Scientist: A tyrosine sits on a strand of this DUF6968 family protein from Longimicrobium sp., beside a helix, and a 71-residue minibinder is designed against that site.

The target is: MSEDNFDDRVIAERELEMAGEHPRRVVVRMSVPVRVADGEWGCPFQIRGAGDERVRTAYGVDGVQALQLCMEMIRADLGALQRCHRLTWLGEDDLGF

The starting binder is: MSEEDVKEIVEEVLEDVPDEEVAAAAFEIWSRIKKKYGEDIDEEVIKVKFKYKGNNYELVLDGDDIRIRLQ

The two are predicted to dock like this:
């Protein structure tokens, strides 16, 4: 899916703060799950501000499963960032994913 | 990476996380495969079959994308 299509279909964002000498924003973005084939749904997502801004997609047997898998992938990516950076949501280390 | 290696990982995950949602179990399988073989895995599509909570699934790892398919 092109980035233009992704931007128009974003349904949720969460802004996070990466602390340091140069504090910055990291933004998690999720798009609406869409049926891509019979019995297959895709849920696109992106993490901006952390070095890899590619749109990636999780696929499940329905939109709920695609969304659930998408959140698992986000949680893992953010956990990896937290090993090297202080990354917070609303001032807390629990990012809520 | 052999079929036996993958089967062992699947069995370990199913013993370790028997009550999670399907997506969480599938992600854990993928995560362990990537951790153990990720830097040496070729560019081929990897397909992993597993049975979870009464259904047969196929997990497909295709580059940066992960797919769960019902069999």
């Amino acid at each position: 899916m092109s980035e233009d299509n992704f931007d128009d279909r974003v349904i949720a964002e969460r802004e996070l703060e990466m602390a340091g000498e140069h504090p910055r924003r990291v933004v998690v973005r999720m798009s609406v799950p869409v049926r891509v084939a019979d019995g297959e749904w895709g849920c696109p997502f992106q993490i901006r501000g952390a070095g890899d801004e590619r749109v990636r997609t999780a696929y499940g047997v329905d939109g709920v499963q695609a969304l659930q898998l998408c959140m698992e992938m986000i949680r893992a990516d953010l956990g990896a960032l937290q090993r090297c950076h202080r990354l917070t949501w609303l001032g807390e280390d629990d990012l809520g994913f | 990476m052999s079929e036996e290696d993958v089967k062992e990982i699947v069995e370990e995950v199913l013993e370790d996380v028997p009550d999670e949602e399907v997506a969480a179990a599938a992600f854990e399988i993928w995560s362990r495969i990537k951790k153990k073989y990720g830097e040496d895995i070729d560019e081929e599509v990897i397909k992993v079959k597993f049975k979870y909570k009464g259904n047969n699934y196929e997990l497909v790892l295709d580059g940066d994308d992960i797919r769960i398919r019902l069999q």

How do they meet?

Colleague: Every structure and outcome here is computed, with no experiment to confirm it. The binder's third strand pairs with the target's Tyr59 through backbone hydrogen bonds from Ile66 and Ile68. Ala23 and Phe27, on the binder's second helix, rest against the target helix spanning Gln68 to Ala76. The binder's Asp64 and Arg67 form salt bridges with the target's Arg54 and Glu40, respectively.

Scientist: Suppose I introduce Asp64→Gly into the binder. What happens to binding?

Colleague: Predicted binding decreases. This loop aspartate pairs with the target's Arg54 and lies against Arg56. Glycine has no side chain to do either, which may matter in this setting, but the design cannot be placed reliably, so its contacts are unknown.

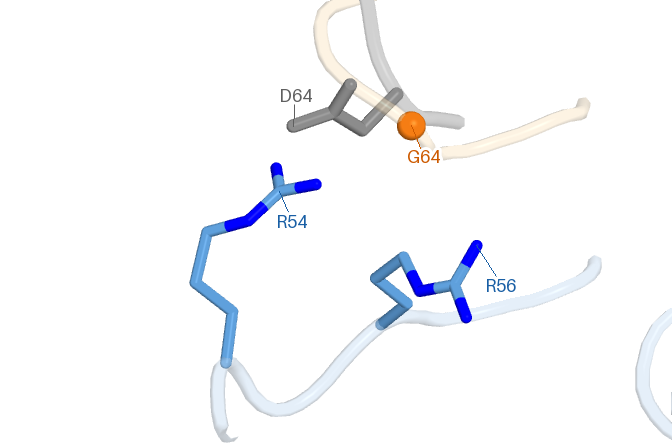
Asp64→Gly near the target's Arg54 and Arg56, with the old side chain gray, the new residue orange and target residues blue. These views use one predicted model apiece and draw its polar contacts as dashes; the discussion ignores those that don't recur across predictions.

Scientist: Would Glu21→Gln, Asp64→Asn and Ile68→Ala together mature affinity?

Colleague: No, they erode predicted affinity and leave the pose uncertain. The binder's Glu21 only grazes the target's Gln68. Asparagine lacks the charge that pairs with the target's Arg54, and alanine offers less surface to its Gln65 and Leu69. Any of these could contribute.

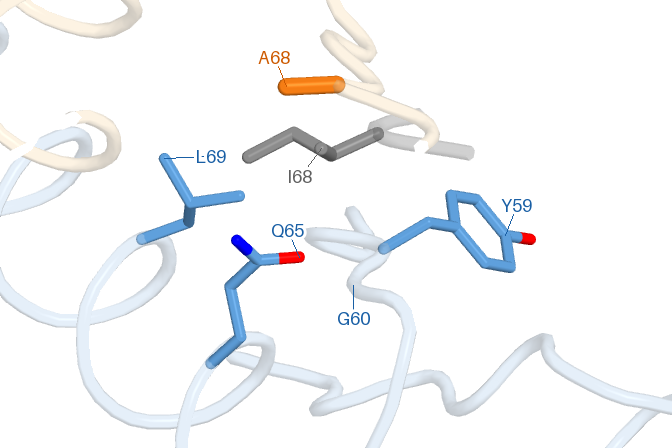
Ile68→Ala beside the target's Tyr59, Gly60, Gln65 and Leu69.

Scientist: Should I prioritize Ile68→Leu?

Colleague: Yes, predicted binding rises, and this becomes the parent sequence. Leucine keeps the backbone bond to the target's Tyr59 and the contact with Gln65, though not with Leu69. Elsewhere, the binder's Trp30 now meets the target's Met73 and its Ile66 meets Ala58, while its Phe27 leaves the target's Leu69. Moving the branch farther from the backbone may let the binder settle differently.

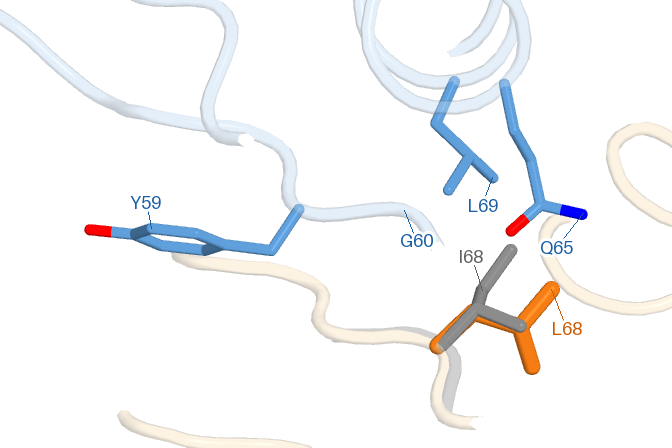
Ile68→Leu beside the target's Tyr59, Gly60, Gln65 and Leu69.

Scientist: Do Phe27→Ile, Ser31→Gln and Arg69→Leu make a better binder?

Colleague: No, a worse one by prediction, with no dependable placement. In the parent sequence, Phe27 covers the target's Glu72, Met73 and Ala76, Ser31 has no lasting contact, and Arg69 forms a salt bridge with the target's Glu40. Leucine cannot supply that charge, though its effect isn't separable from the helix edits.

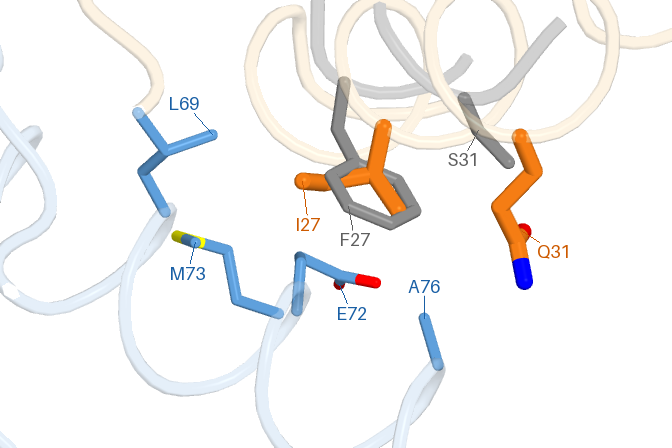
Phe27→Ile and Ser31→Gln, with the target's Leu69, Glu72, Met73 and Ala76.

Scientist: Do Asp64→Asn, Asp65→Asn and Ile66→Leu hurt binding?

Colleague: Yes, badly, in the prediction, and the pose is unresolved. The binder loses two negative charges: Asp64, which pairs with the target's Arg54, and Asp65, which hydrogen-bonds to the target's Thr57 backbone and touches Tyr59. Leucine also reshapes the side chain facing the target's Ala58, Leu69 and Met73. No single edit can be blamed.

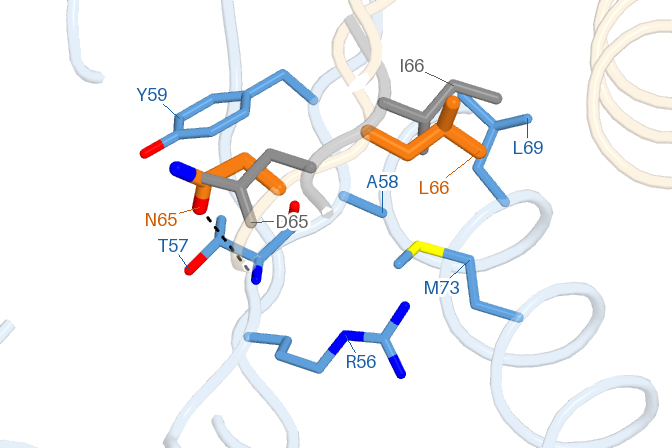
Ile66→Leu and Asp65→Asn, with the target's Arg56 to Tyr59, Leu69 and Met73.

Scientist: Can the Leu61→Arg design out-bind the parent sequence?

Colleague: No, it is predicted to fall far short, and its position is unclear. Leu61, on the binder's second strand, has no regular target contact, so contacts don't explain this. A charge replacing a hydrophobic side chain might disturb the binder's own fold.

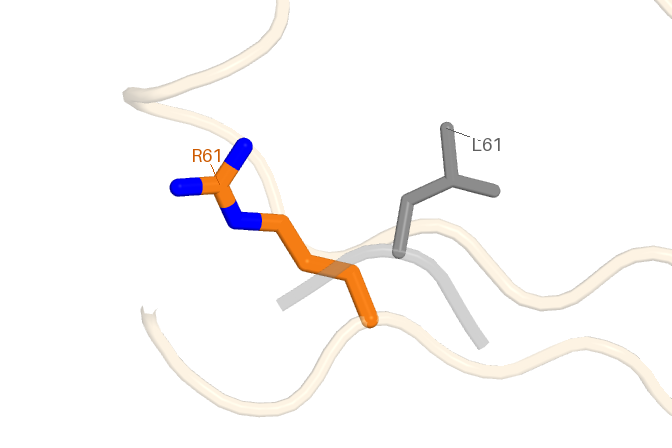
Leu61→Arg laid onto the earlier design's pose, with no target residue close enough to draw.

Scientist: What happens if I introduce Ala23→Gly, Phe27→Leu and Arg69→Tyr?

Colleague: Predicted binding drops sharply, with no trustworthy pose. Glycine removes the methyl group touching the target's Gln68 and Leu69, and tends to loosen helices. Leucine replaces the ring lying on the target's helix, and tyrosine cannot form a salt bridge with its Glu40. Their separate effects are unknown.

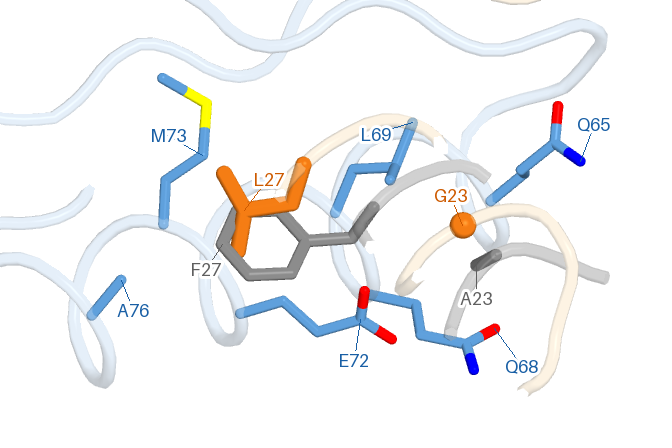
Phe27→Leu and Ala23→Gly along the target helix from Gln65 to Ala76.

Scientist: Is Ile66→Val an affinity-maturing edit?

Colleague: No, predicted affinity erodes severely, and the binder can't be located with confidence. Its Ile66 bonds to the target's Tyr59 backbone and nestles among Ala58, Leu69 and Met73. Valine suits a strand but is a carbon shorter, so with these neighbors it may leave a gap.

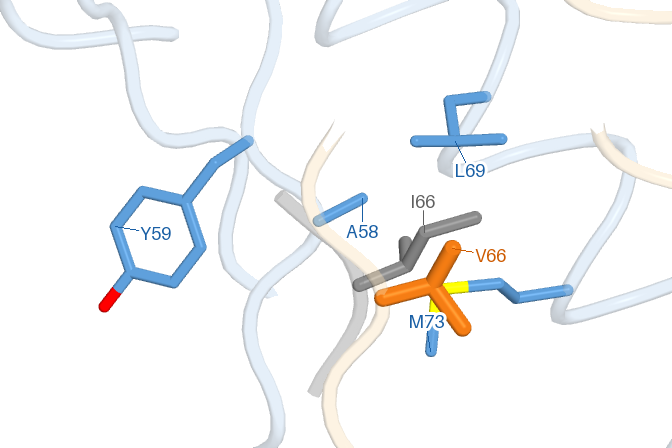
Ile66→Val among the target's Ala58, Tyr59, Leu69 and Met73.

Scientist: Should I prioritize Asp64→Gly now that the binder carries Leu68?

Colleague: No, predicted binding falls here too, and the pose is again doubtful. Presumably nothing in this design compensates for removing the aspartate from beside the target's Arg54 and Arg56.

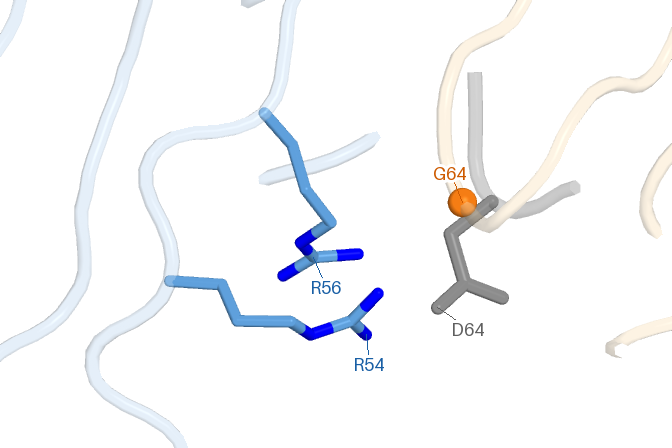
Asp64→Gly near the target's Arg54 and Arg56.

Scientist: Does Ala24→Val improve the binder?

Colleague: No, it is predicted to be about the same, so the parent sequence keeps alanine. Both side chains only brush the target's Glu72, suggesting that this helix position lies at the rim, where a little extra bulk adds nothing.

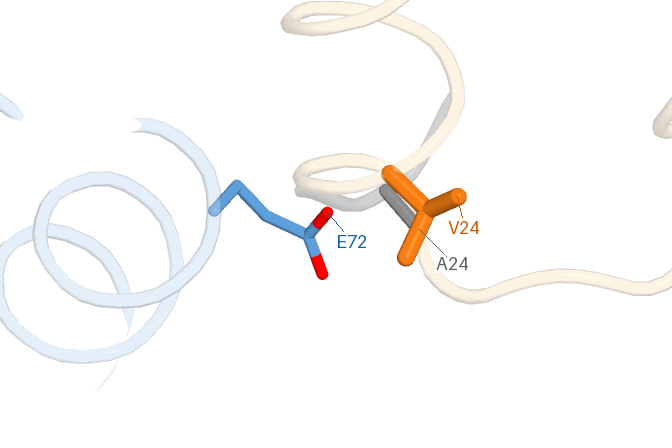
Ala24→Val near the target's Glu72.

Scientist: Do Ala24→Leu, Asp65→Glu and Ile66→Phe harm binding?

Colleague: Yes, the predicted loss is large, and no clear pose emerges. All three enlarge side chains. Leucine sits at the rim, glutamate may overreach the target's Thr57 backbone, and phenylalanine may crowd its Ala58, Leu69 and Met73. None of those explanations is isolated.

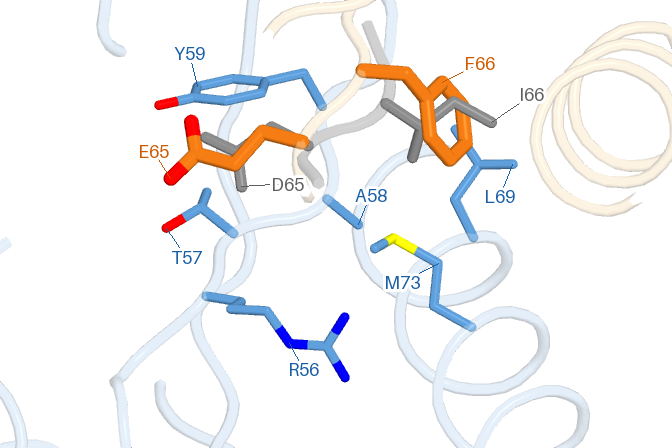
Ile66→Phe and Asp65→Glu, with the target's Arg56 to Tyr59, Leu69 and Met73.

Scientist: Can a design with Trp30→Ile, Asp64→Glu and Asp65→Glu beat the parent sequence?

Colleague: No, it trails far behind in the prediction, with its placement unsettled. Isoleucine has less reach than the tryptophan touching the target's Met73. The glutamates keep their charges but hold them farther out, so preserving charge near the target's Arg54 and Thr57 isn't enough in this combination.

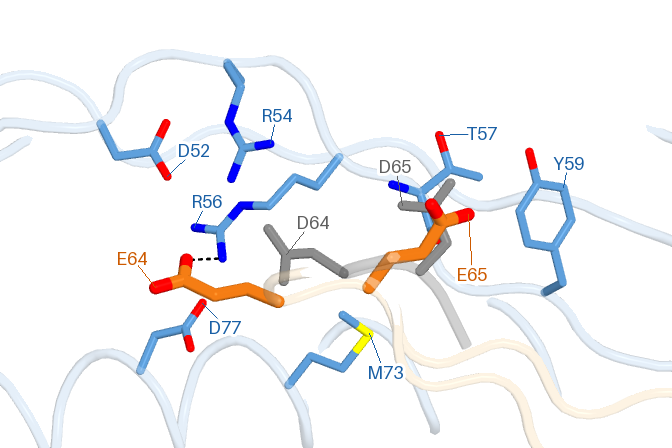
Asp65→Glu and Asp64→Glu, with target residues including Arg54, Arg56, Thr57 and Tyr59.

Scientist: Suppose I introduce Glu21→Asp, Ile66→Gln and Arg69→Gln. How does binding respond?

Colleague: It is expected to decrease steeply, and the new contacts can't be read. The binder's Glu21 is peripheral, but one glutamine brings a polar group to the target's hydrophobic Ala58, Leu69 and Met73, and the other removes a charge partner for its Glu40. Either could be costly.

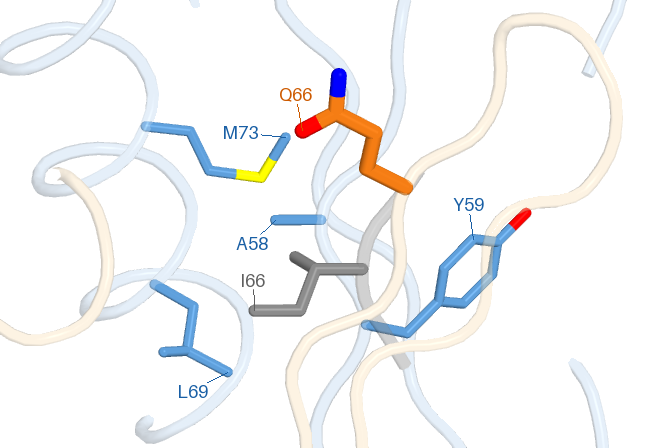
Ile66→Gln among the target's Ala58, Tyr59, Leu69 and Met73.

Scientist: Would Asp65→Glu, Ile66→Val and Arg67→Lys count as affinity maturation?

Colleague: No, predicted affinity falls a long way, without a reliable pose. These conservative edits alter consecutive residues along the target's Tyr59. Lysine keeps the charge facing the target's Glu40 but loses arginine's flat end group. Valine alone already does poorly in this parent sequence, so the other edits needn't be responsible.

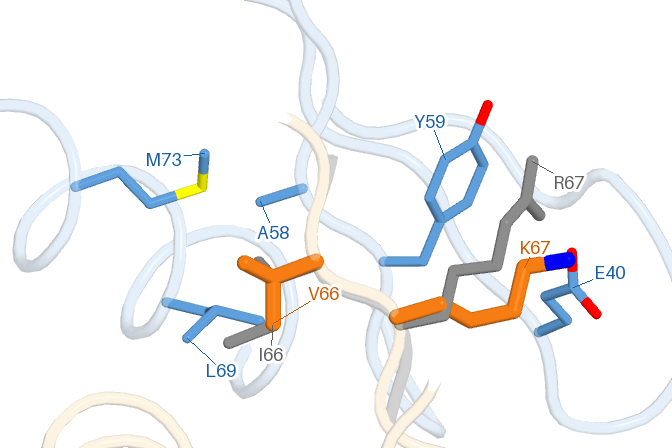
Ile66→Val and Arg67→Lys, with the target's Glu40, Ala58, Tyr59, Leu69 and Met73.

Scientist: Should I give priority to Glu21→Lys, Ala23→Ser and Leu68→Glu?

Colleague: No, predicted binding falls heavily and the pose is indeterminate. Lysine reverses a peripheral charge, serine adds a hydroxyl against the target's Gln68 and Leu69, and glutamate replaces the leucine beside its Gln65. Burying polar groups may be unfavorable here, though the edits aren't separated.

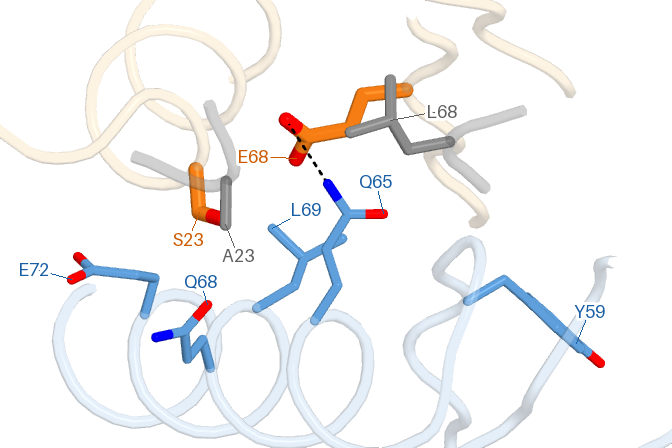
Leu68→Glu and Ala23→Ser, with the target's Tyr59, Gln65, Gln68, Leu69 and Glu72.

Scientist: Do Phe27→Ile, Asp64→Gly and Ile66→Val make a better binder?

Colleague: Yes, a far better one by prediction, and it becomes the parent sequence. Ile27 keeps the target's Glu72 and Met73 and trades Ala76 for Leu69. Val66 keeps the target's Met73 and Tyr59, gives up Ala58 and Leu69, and adds a backbone bond to Thr57. The binder's Leu68 leaves the target's Gln65.

Gly64 only skims the target, but the binder's Asp42 takes over the salt bridge to the target's Arg54. The binder's Lys34 gains one with the target's Asp77, despite approaching the like-charged Arg56.

The glycine and valine edits each lose alone, and the isoleucine loses in other company. Together, the smaller side chains may let the binder reseat and extend its strand pairing.

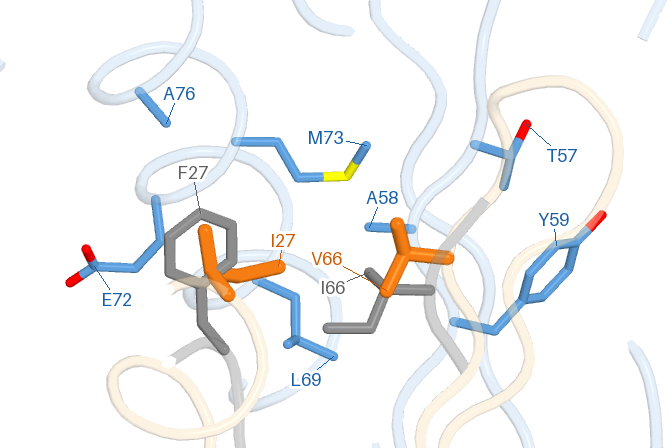
Ile66→Val and Phe27→Ile, with the target's Thr57 to Tyr59, Leu69, Glu72, Met73 and Ala76.

Scientist: Do Asp19→Glu, Tyr52→His and Arg69→Leu hurt binding?

Colleague: Yes, greatly, in the prediction. Binder positions 19 and 52 have no persistent target contact before or after. Leucine loses the salt bridge to the target's Glu40, and the binder's Arg67 stops nestling against that glutamate. This is the likeliest cause, although the other edits could affect the fold.

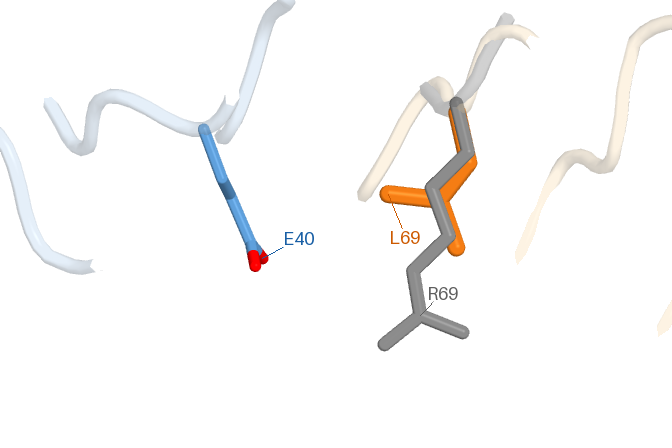
Arg69→Leu near the target's Glu40.

Scientist: Can Val45→Tyr outdo the parent sequence?

Colleague: No, it is predicted to fall well short, by a large margin. Neither residue at this binder loop position holds a target contact, so the interface offers no explanation. The larger ring might disrupt the binder's internal packing.

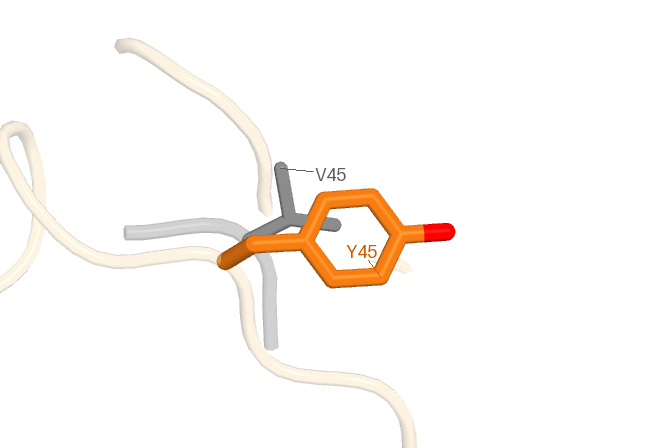
Val45→Tyr, with no target residue close enough to draw.

Scientist: Which design comes out best?

Colleague: The one carrying Phe27→Ile, Asp64→Gly, Ile66→Val and Ile68→Leu, which is predicted to bind far better than the start, with a confidently modelled interface.

Its sequence is: MSEEDVKEIVEEVLEDVPDEEVAAAAIEIWSRIKKKYGEDIDEEVIKVKFKYKGNNYELVLDGGDVRLRLQ

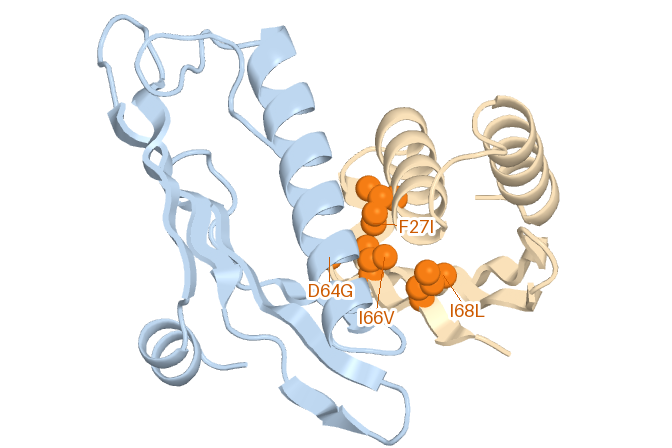
The final complex, with the target pale blue, the binder pale orange and side chains that differ from the start as orange spheres.

Scientist: So what does this target want from a binder?

Colleague: The predictions favor a strand that pairs with the target's Thr57 and Tyr59, using the backbones of the binder's Val66 and Leu68 and a hydrogen bond from Asp65. They favor hydrophobic side chains against the target's Leu69 and Met73, supplied by the binder's Ala23, Ile27, Trp30, Val66 and Leu68. Around these sit complementary charges: the binder's Arg67 and Arg69 for the target's Glu40, Asp42 for Arg54, and Lys34 for Asp77.

They disfavor designs with polar residues at binder positions 23, 66 or 68, a ring at 66, glutamate at 65 or no arginine at 69, though all that evidence comes from combined edits. Leu61→Arg and Val45→Tyr warn against disturbing residues away from the interface. Finally, the smaller residues at binder positions 27, 64 and 66 are favored as a set, so an edit that loses alone can still belong in a design with better predicted binding.